Designing a minibinder against the co-chaperone DjlA N-terminal domain-containing protein from Verrucomicrobiaceae

Target sequence: MTDHLASALLAAVSYIERRDVSEEIADEDVRVLEEIFHHLHLCSEAERECIRECARIVATQVTDARHRQSLSAVIENLDP

Starting binder: SKEDVVERLRKAADKIAALVESERARKLVREKFEEYIKAVEKGPEGMPEELIRSFDRLVDEVKPYVPAYRFMGLPLLKKRFKRIMAEA

Folding the sequences together gives this model.
């Protein structure tokens, strides 16, 4: 198991969640997040726990409140 | 403009309704957004914090009817609602 795959995924998801874009682009971002999380919900529980644990660790390291909020939302979405 | 805000609220209602897989919950979304539109039409100095709190409660109420893979759309739509209210 590699923390680097989870970290890369979290960086991408958090970026999408935090960026300020037009409502038209935000609608496309919703579709992208649906695709990402569709696959994450097909993962094993062990894989989702790995992602959740990585998100918890990153949340202790980031100083930006919006960044922490995006990580909390990922954890909540992947909770059993 | 008030017309622009109303149009954006209508589009937001459509987007939230599209995430929800219950006709009863979709009806609730549409009913609450009509309330928000009426509040905006009454005055630009309405109670945006009250409307934002009402929207947060609506999201919590419809969340059980949103498929898990669509769930992350809700934070983006909450951010959009706050932006719309700030411009109302």
């Amino acid at each position: 198991m590699t923390d680097h795959l989870a970290s890369a995924l979290l960086a991408a998801v958090s970026y999408i969640e935090r960026r300020d874009v037009s409502e038209e682009i935000a609608d496309e971002d919703v579709r992208v997040l649906e695709e990402i999380f569709h696959h994450l919900h097909l993962c094993s529980e062990a894989e989702r726990e790995c992602i959740r644990e990585c998100a918890r660790i990153v949340a202790t390291q980031v100083t930006d409140a919006r960044h922490r909020q995006s990580l909390s939302a990922v954890i909540e979405n992947l909770d059993p | 403009s008030k017309e622009d805000v109303v149009e954006r609220l209508r589009k937001a209602a459509d987007k939230i309704a599209a995430l929800v897989e219950s006709e009863r919950a979709r009806k609730l979304v549409r009913e609450k957004f009509e309330e928000y539109i009426k509040a905006v039409e009454k005055g630009p100095e309405g109670m945006p914090e009250e409307l934002i709190r009402s929207f947060d409660r609506l999201v919590d109420e419809v969340k059980p009817y949103v498929p898990a893979y669509r769930f992350m759309g809700l934070p983006l739509l909450k951010k959009r609602f706050k932006r719309i209210m700030a411009e109302a």

All structures and outcomes here are computed, not measured, with each effect reflecting how a modelled interface scores.

1. What do A68I, F71R and G73A do together in the binder's fourth helix? Ala68 rests on target His41 and makes a backbone hydrogen bond to Asn77, Phe71 lies against Glu76 and Asn77, and Gly73 grazes Val30. Predicted affinity rises, and all three edits are kept. Ile68 retains His41 without the hydrogen bond, Arg71 only brushes Asn77, and the binder's Ala73 and Met72 gain packing on target Val30 and Val74, respectively. Added nonpolar contact may explain the gain, but no single edit can be credited.

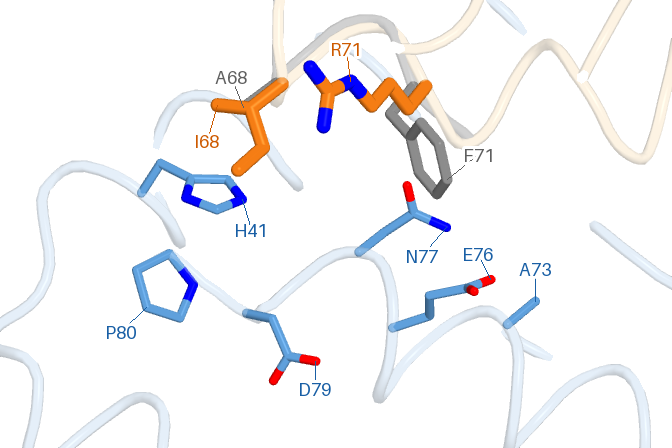
A68I and F71R near target His41, Glu76 and Asn77, with old side chains gray, new ones orange and target residues blue. Throughout, dashed lines are the polar contacts of just the one model drawn; only those that persist from model to model count as bonds in the text.

2. How does R83F fare, given that the binder's Arg83, in helix 4, forms a salt bridge with Asp20 in a target loop? The mutant is inferior by the score. Phe83 lies against Asp20, and although the binder's Lys79 picks up a salt bridge there, its Lys15 loses packing on target Asp27. A nonpolar ring is probably a poor neighbor for the carboxylate.

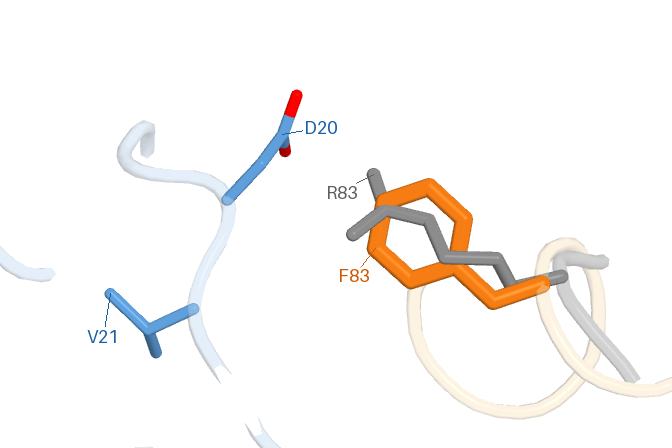
R83F beside target Asp20 and Val21.

3. What follows from R80K? The binder's Arg80, in helix 4, packs against target Glu23, hydrogen bonds to its backbone and pairs with Asp27. Predicted affinity falls sharply, and the model cannot place the binder with confidence. Lysine keeps the charge, so the reach and multiple hydrogen bond donors of arginine are probably needed to engage both residues.

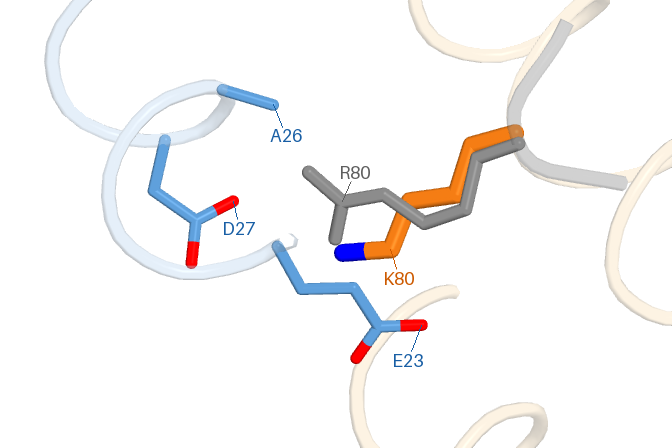
R80K with target Glu23, Ala26 and Asp27.

4. The binder's Leu19, in helix 1, makes only glancing contact with target Glu34. What does L19R do? It is predicted to be helpful and joins the best design so far. Arg19 forms a salt bridge with Glu34, which the binder's Arg70 also engages. A long, positive side chain apparently makes use of a charge that leucine could not.

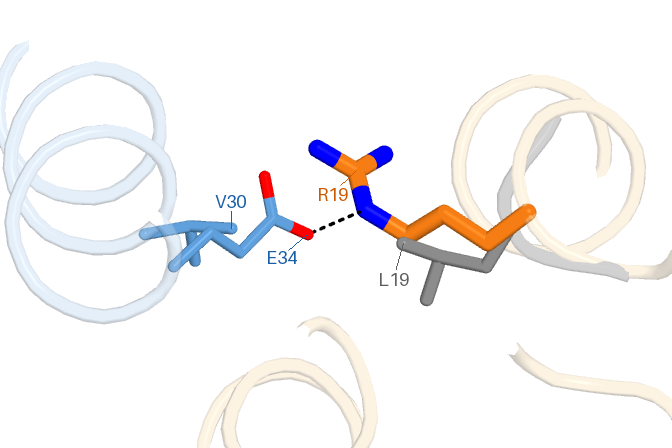
L19R near target Val30 and Glu34.

5. What is the effect of I84M, near the end of helix 4, where the binder's Ile84 just reaches target Glu23? Predicted affinity falls. Met84 has no consistent contact with the target, and the binder's Arg80 loses its hydrogen bond to the Glu23 backbone. Isoleucine may help position Arg80, one helical turn away.

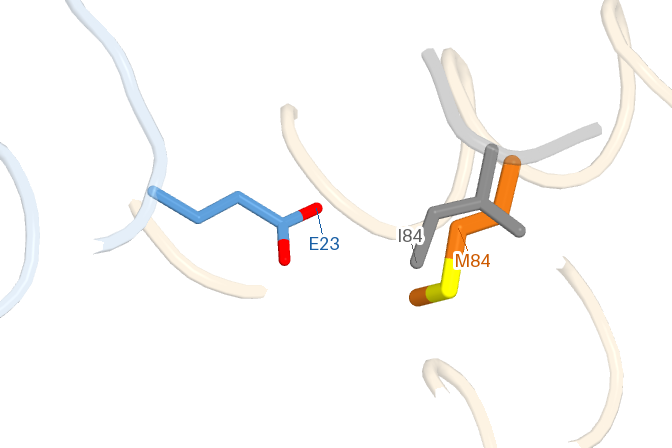
I84M near target Glu23.

6. And I84Y, which replaces the same light contact with target Glu23? This mutant is inferior to the best design so far. Tyr84 packs on Glu23 and hydrogen bonds to it, but the backbone hydrogen bond from the binder's Arg80 again disappears. The new contacts seem not to make up for that loss.

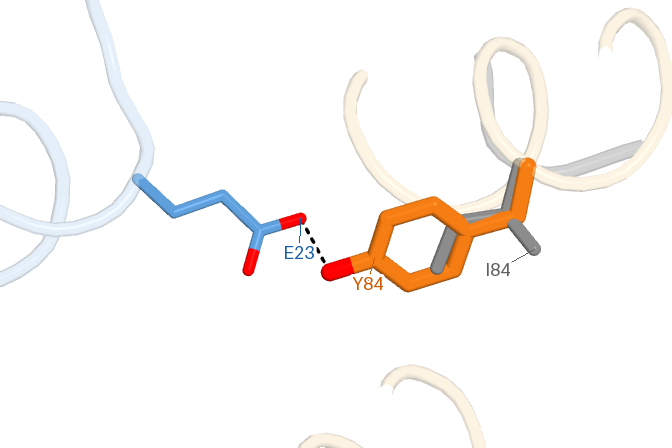
I84Y beside target Glu23.

7. How do Y69F, A73M and I84L combine in helix 4? The binder's Tyr69 leans on target His38, its Ala73 sits on Val30, and its Ile84 grazes Glu23. The combination is predicted to be very harmful. Phe69 packs on Phe37 and His38, Met73 stays on Val30, and Leu84 still grazes Glu23. Arg80 loses its backbone hydrogen bond, as with the other replacements of Ile84, though the blame cannot be assigned to one edit.

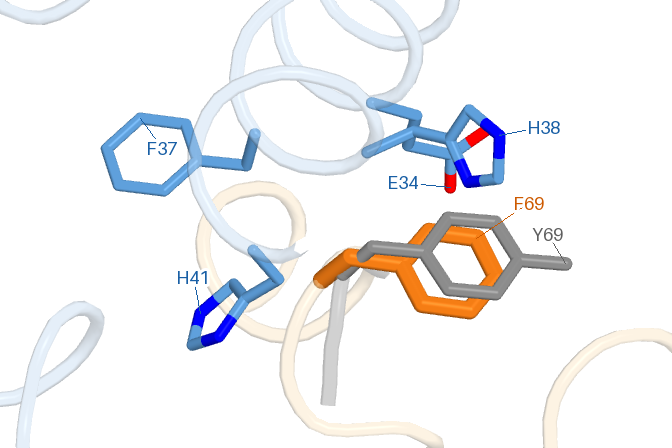
Y69F with target Glu34, Phe37, His38 and His41.

8. What happens with P75L, where the binder's Pro75 lightly touches target Glu17 and Ala73? The mutant is superior by the score, and the edit is carried forward. Leu75 packs against Glu17, while the binder's Ala73 gains contact with Glu34 and its Leu76 with Asp29. Leucine offers more surface and restores a backbone NH, which may let helix 4 settle more closely on the target.

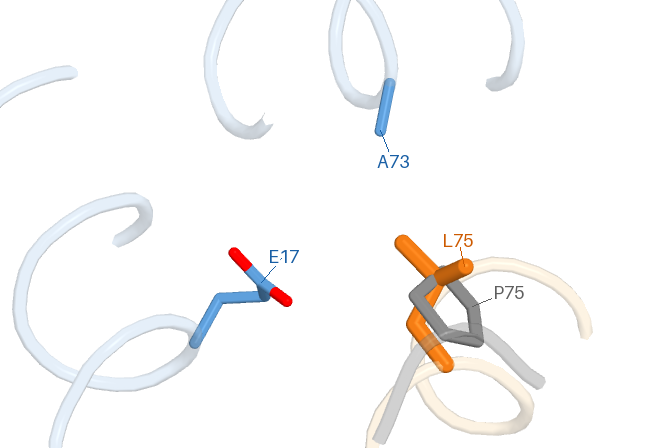
P75L beside target Glu17 and Ala73.

9. What comes of R8K, R70E and R80T together? Each of these binder arginines has an acidic partner on the target: Arg8 in helix 1 pairs with Glu23, and Arg70 and Arg80 in helix 4 pair with Glu34 and Asp27. Predicted affinity falls steeply. The binder adopts a different pose, with Lys8 hydrogen bonding to the backbone of target Asp79 and Pro80, and neither Glu70 nor Thr80 holding a steady contact. Losing these charge pairs together probably unseats it.

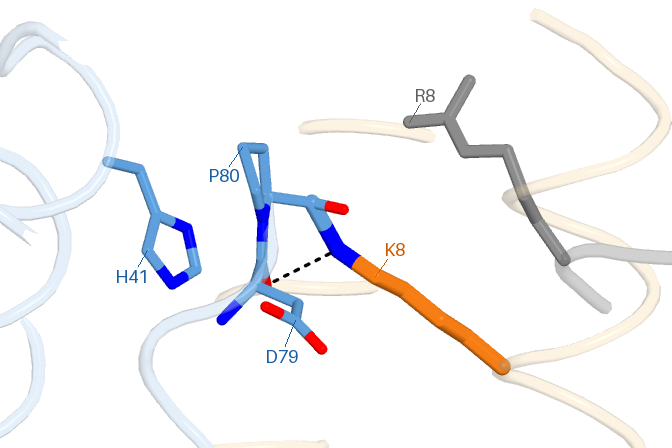
R8K near target His41, Asp79 and Pro80, with the old binder laid onto the new pose.

10. How does a mutant with R8E, R71A and M72I compare? The binder's Arg8 pairs with target Glu23, Arg71 skims Asn77, and Met72 nestles among Glu17, Phe37, Ala73, Val74 and Asn77. It is far inferior by the score, and no reliable pose emerges. Glu8 could repel Glu23, and branched isoleucine may not fit methionine's space, but the effects cannot be separated.

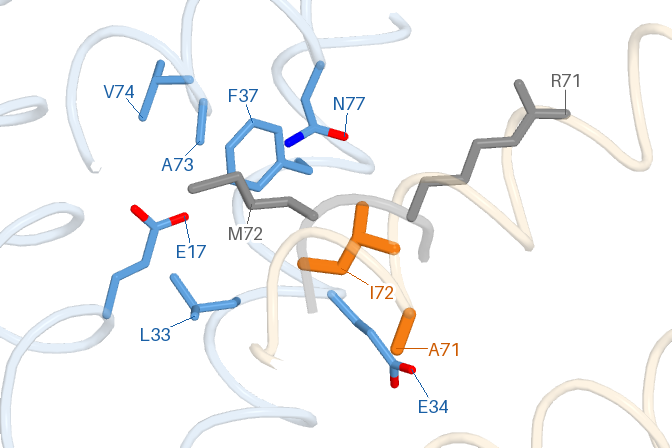
M72I and R71A with target Glu17, Phe37, Ala73, Val74 and Asn77.

11. What does R83H do at the site of the binder's salt bridge to target Asp20? It is predicted to be harmless but brings no gain, so Arg83 stays. His83 hardly touches Asp20, suggesting that the bridge is dispensable. Histidine's smaller, polar ring may be easier to accommodate here than phenylalanine's.

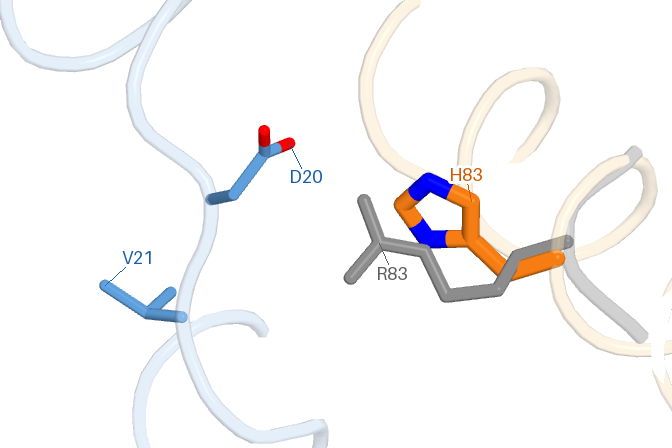
R83H near target Asp20 and Val21.

12. What is the result of R19L, R70K and A73R? The binder's Arg19 and Arg70 both pair with target Glu34, and its Ala73 fits against Val30 and Glu34. Predicted affinity falls a long way, and the binder's placement becomes uncertain. Earlier designs docked with Leu19, so suspicion rests more on lysine's different geometry at 70 or on crowding by arginine at 73.

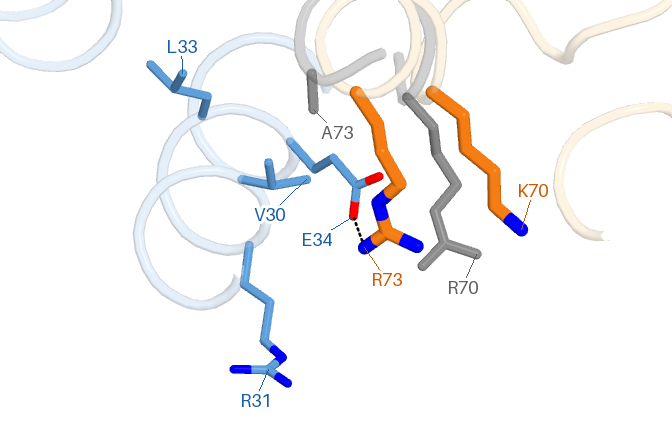
A73R and R70K with target Val30, Arg31, Leu33 and Glu34.

13. The binder's Met72 touches target Glu17, Phe37, Ala73, Val74 and Asn77. How does M72S fare? The edit is predicted to be harmful. Ser72 reaches only Phe37 and Asn77, and a salt bridge from the binder's Lys63 to target Glu76 does not compensate. Serine probably leaves this partly hydrophobic hollow underfilled.

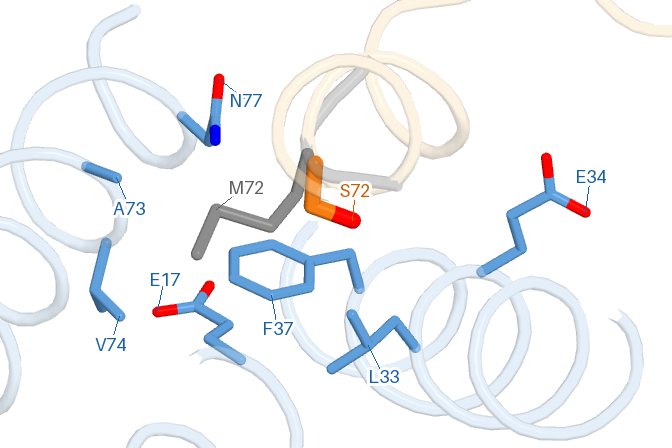
M72S among target Glu17, Phe37, Ala73, Val74 and Asn77.

14. What does R70L do alone, given that the binder's Arg70 both packs on target Glu34 and forms a salt bridge with it? Predicted affinity falls drastically, leaving no trustworthy pose. Leucine could supply packing but no charge, which suggests that the ionic pairing helps anchor the binder.

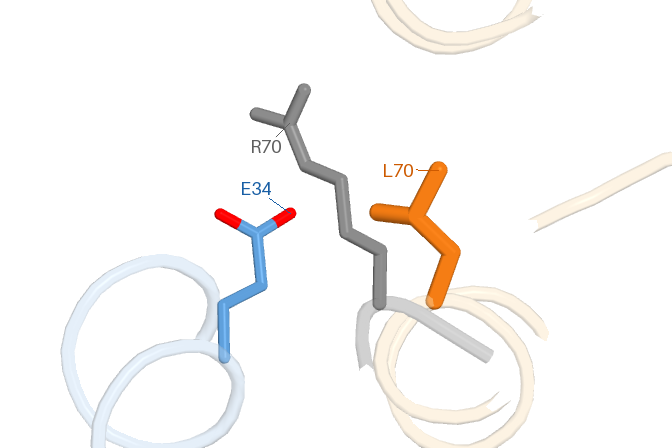
R70L near target Glu34.

15. How do R8N, R19Y and Y69Q act together? The binder's Arg8 and Arg19 pair with target Glu23 and Glu34, and Tyr69 covers Glu34, Phe37 and His38. The mutant is much inferior to the best design so far. Asn8 scarcely reaches Glu23, Tyr19 rests on Val30, and Gln69 keeps Phe37 and His38. The lost salt bridges are plausible causes, as is the loss of Arg80's hydrogen bond to the target backbone.

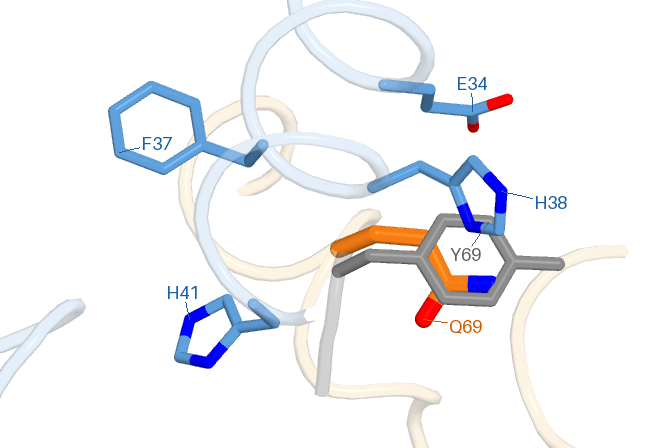
Y69Q with target Glu34, Phe37, His38 and His41.

16. What about R8E, Y69F and R70L? In the binder, Arg8 pairs with target Glu23, Tyr69 lies across Glu34, Phe37 and His38, and Arg70 pairs with Glu34. The set is predicted to be severely harmful, with no dependable docking arrangement. R70L did as much alone, so this says little about the other two edits.

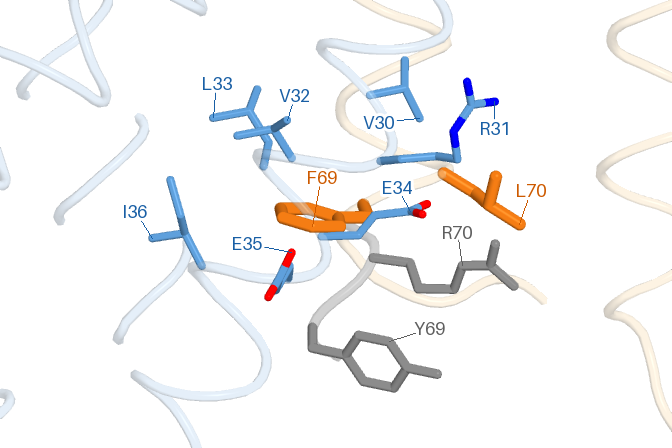
Y69F and R70L near target Val30, Leu33 and Glu34, with the mutant laid onto the earlier design's pose.

17. What happens when R70D replaces the binder arginine that pairs with target Glu34? Predicted affinity falls heavily, and the model settles on no convincing pose. Aspartate may repel Glu34, although the leucine result suggests that losing arginine is enough.

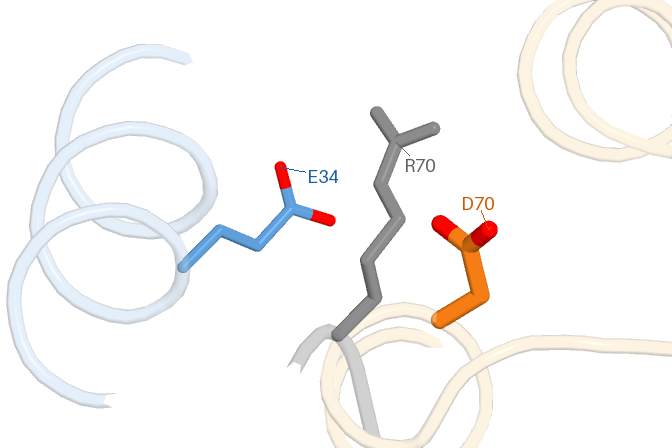
R70D near target Glu34, with the mutant laid onto the earlier design's pose.

18. How does L76M compare, where the binder's Leu76 in helix 4 sits among target Glu17, Asp29, Val30 and Leu33? The mutant is inferior by the score. Met76 keeps these contacts except Asp29, but the binder's Met72 loses target Val74, and its Ala73 loses Val30 and Glu34. Leucine's branched shape may seat the helix better, helping its neighbors pack too.

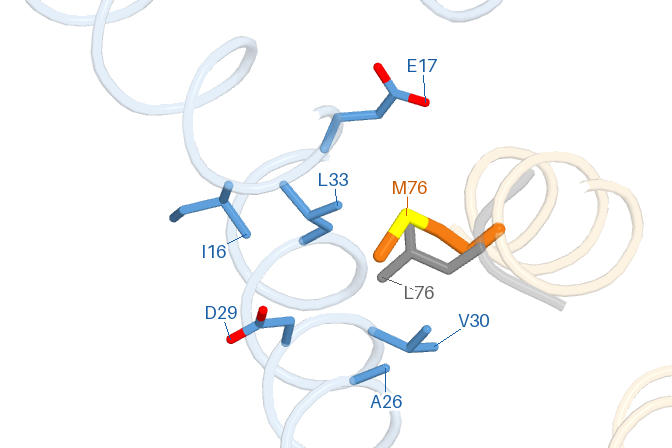
L76M among target Glu17, Asp29, Val30 and Leu33.

19. What does R70V do in place of the binder's Arg70, with its packing and salt bridge to target Glu34? It is predicted to be strongly harmful, and the pose is left unresolved. Like leucine and aspartate, valine lacks the reach and positive charge that this position appears to need.

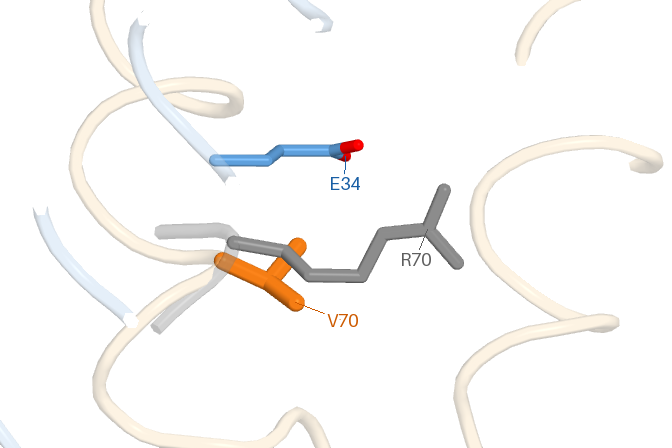
R70V near target Glu34.

The best design overall is the mutant from trial 8, which carries L19R, A68I, F71R, G73A and P75L. It is far superior to the starting binder by the score, and its interface is predicted with confidence.

Final binder: SKEDVVERLRKAADKIAARVESERARKLVREKFEEYIKAVEKGPEGMPEELIRSFDRLVDEVKPYVPIYRRMALLLLKKRFKRIMAEA

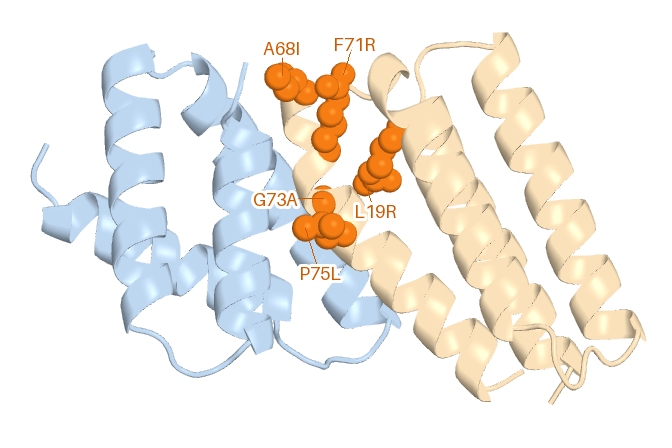
The final complex, with the target pale blue, the binder pale orange and side chains that differ from the start as orange spheres.

The predictions favor a binder that meets this target's acidic residues with arginines. Arg70, facing target Glu34, and Arg80, facing Glu23 and Asp27, are the most sensitive positions tested, and even lysine does not substitute at 80. Arg19 adds a useful second bridge to Glu34. The binder's Arg8 and Lys15 also pair with Glu23 and Asp27, though neither is tested alone, while position 83 tolerates histidine.

Between these charged anchors, the predictions favor closely fitted nonpolar side chains on helix 4: Met72 against target Phe37 and Val74, Leu75 against Glu17, and Leu76 against Val30 and Leu33. Ile84 seems to matter by supporting Arg80. The binder's Ile68, Tyr69 and Ala73 complete the packing, with their individual contributions unresolved. The changes to avoid are removing the anchoring arginines, shrinking Met72, putting phenylalanine at 83, and swapping Leu76 or Ile84 on the assumption that another hydrophobic residue will fit equally well.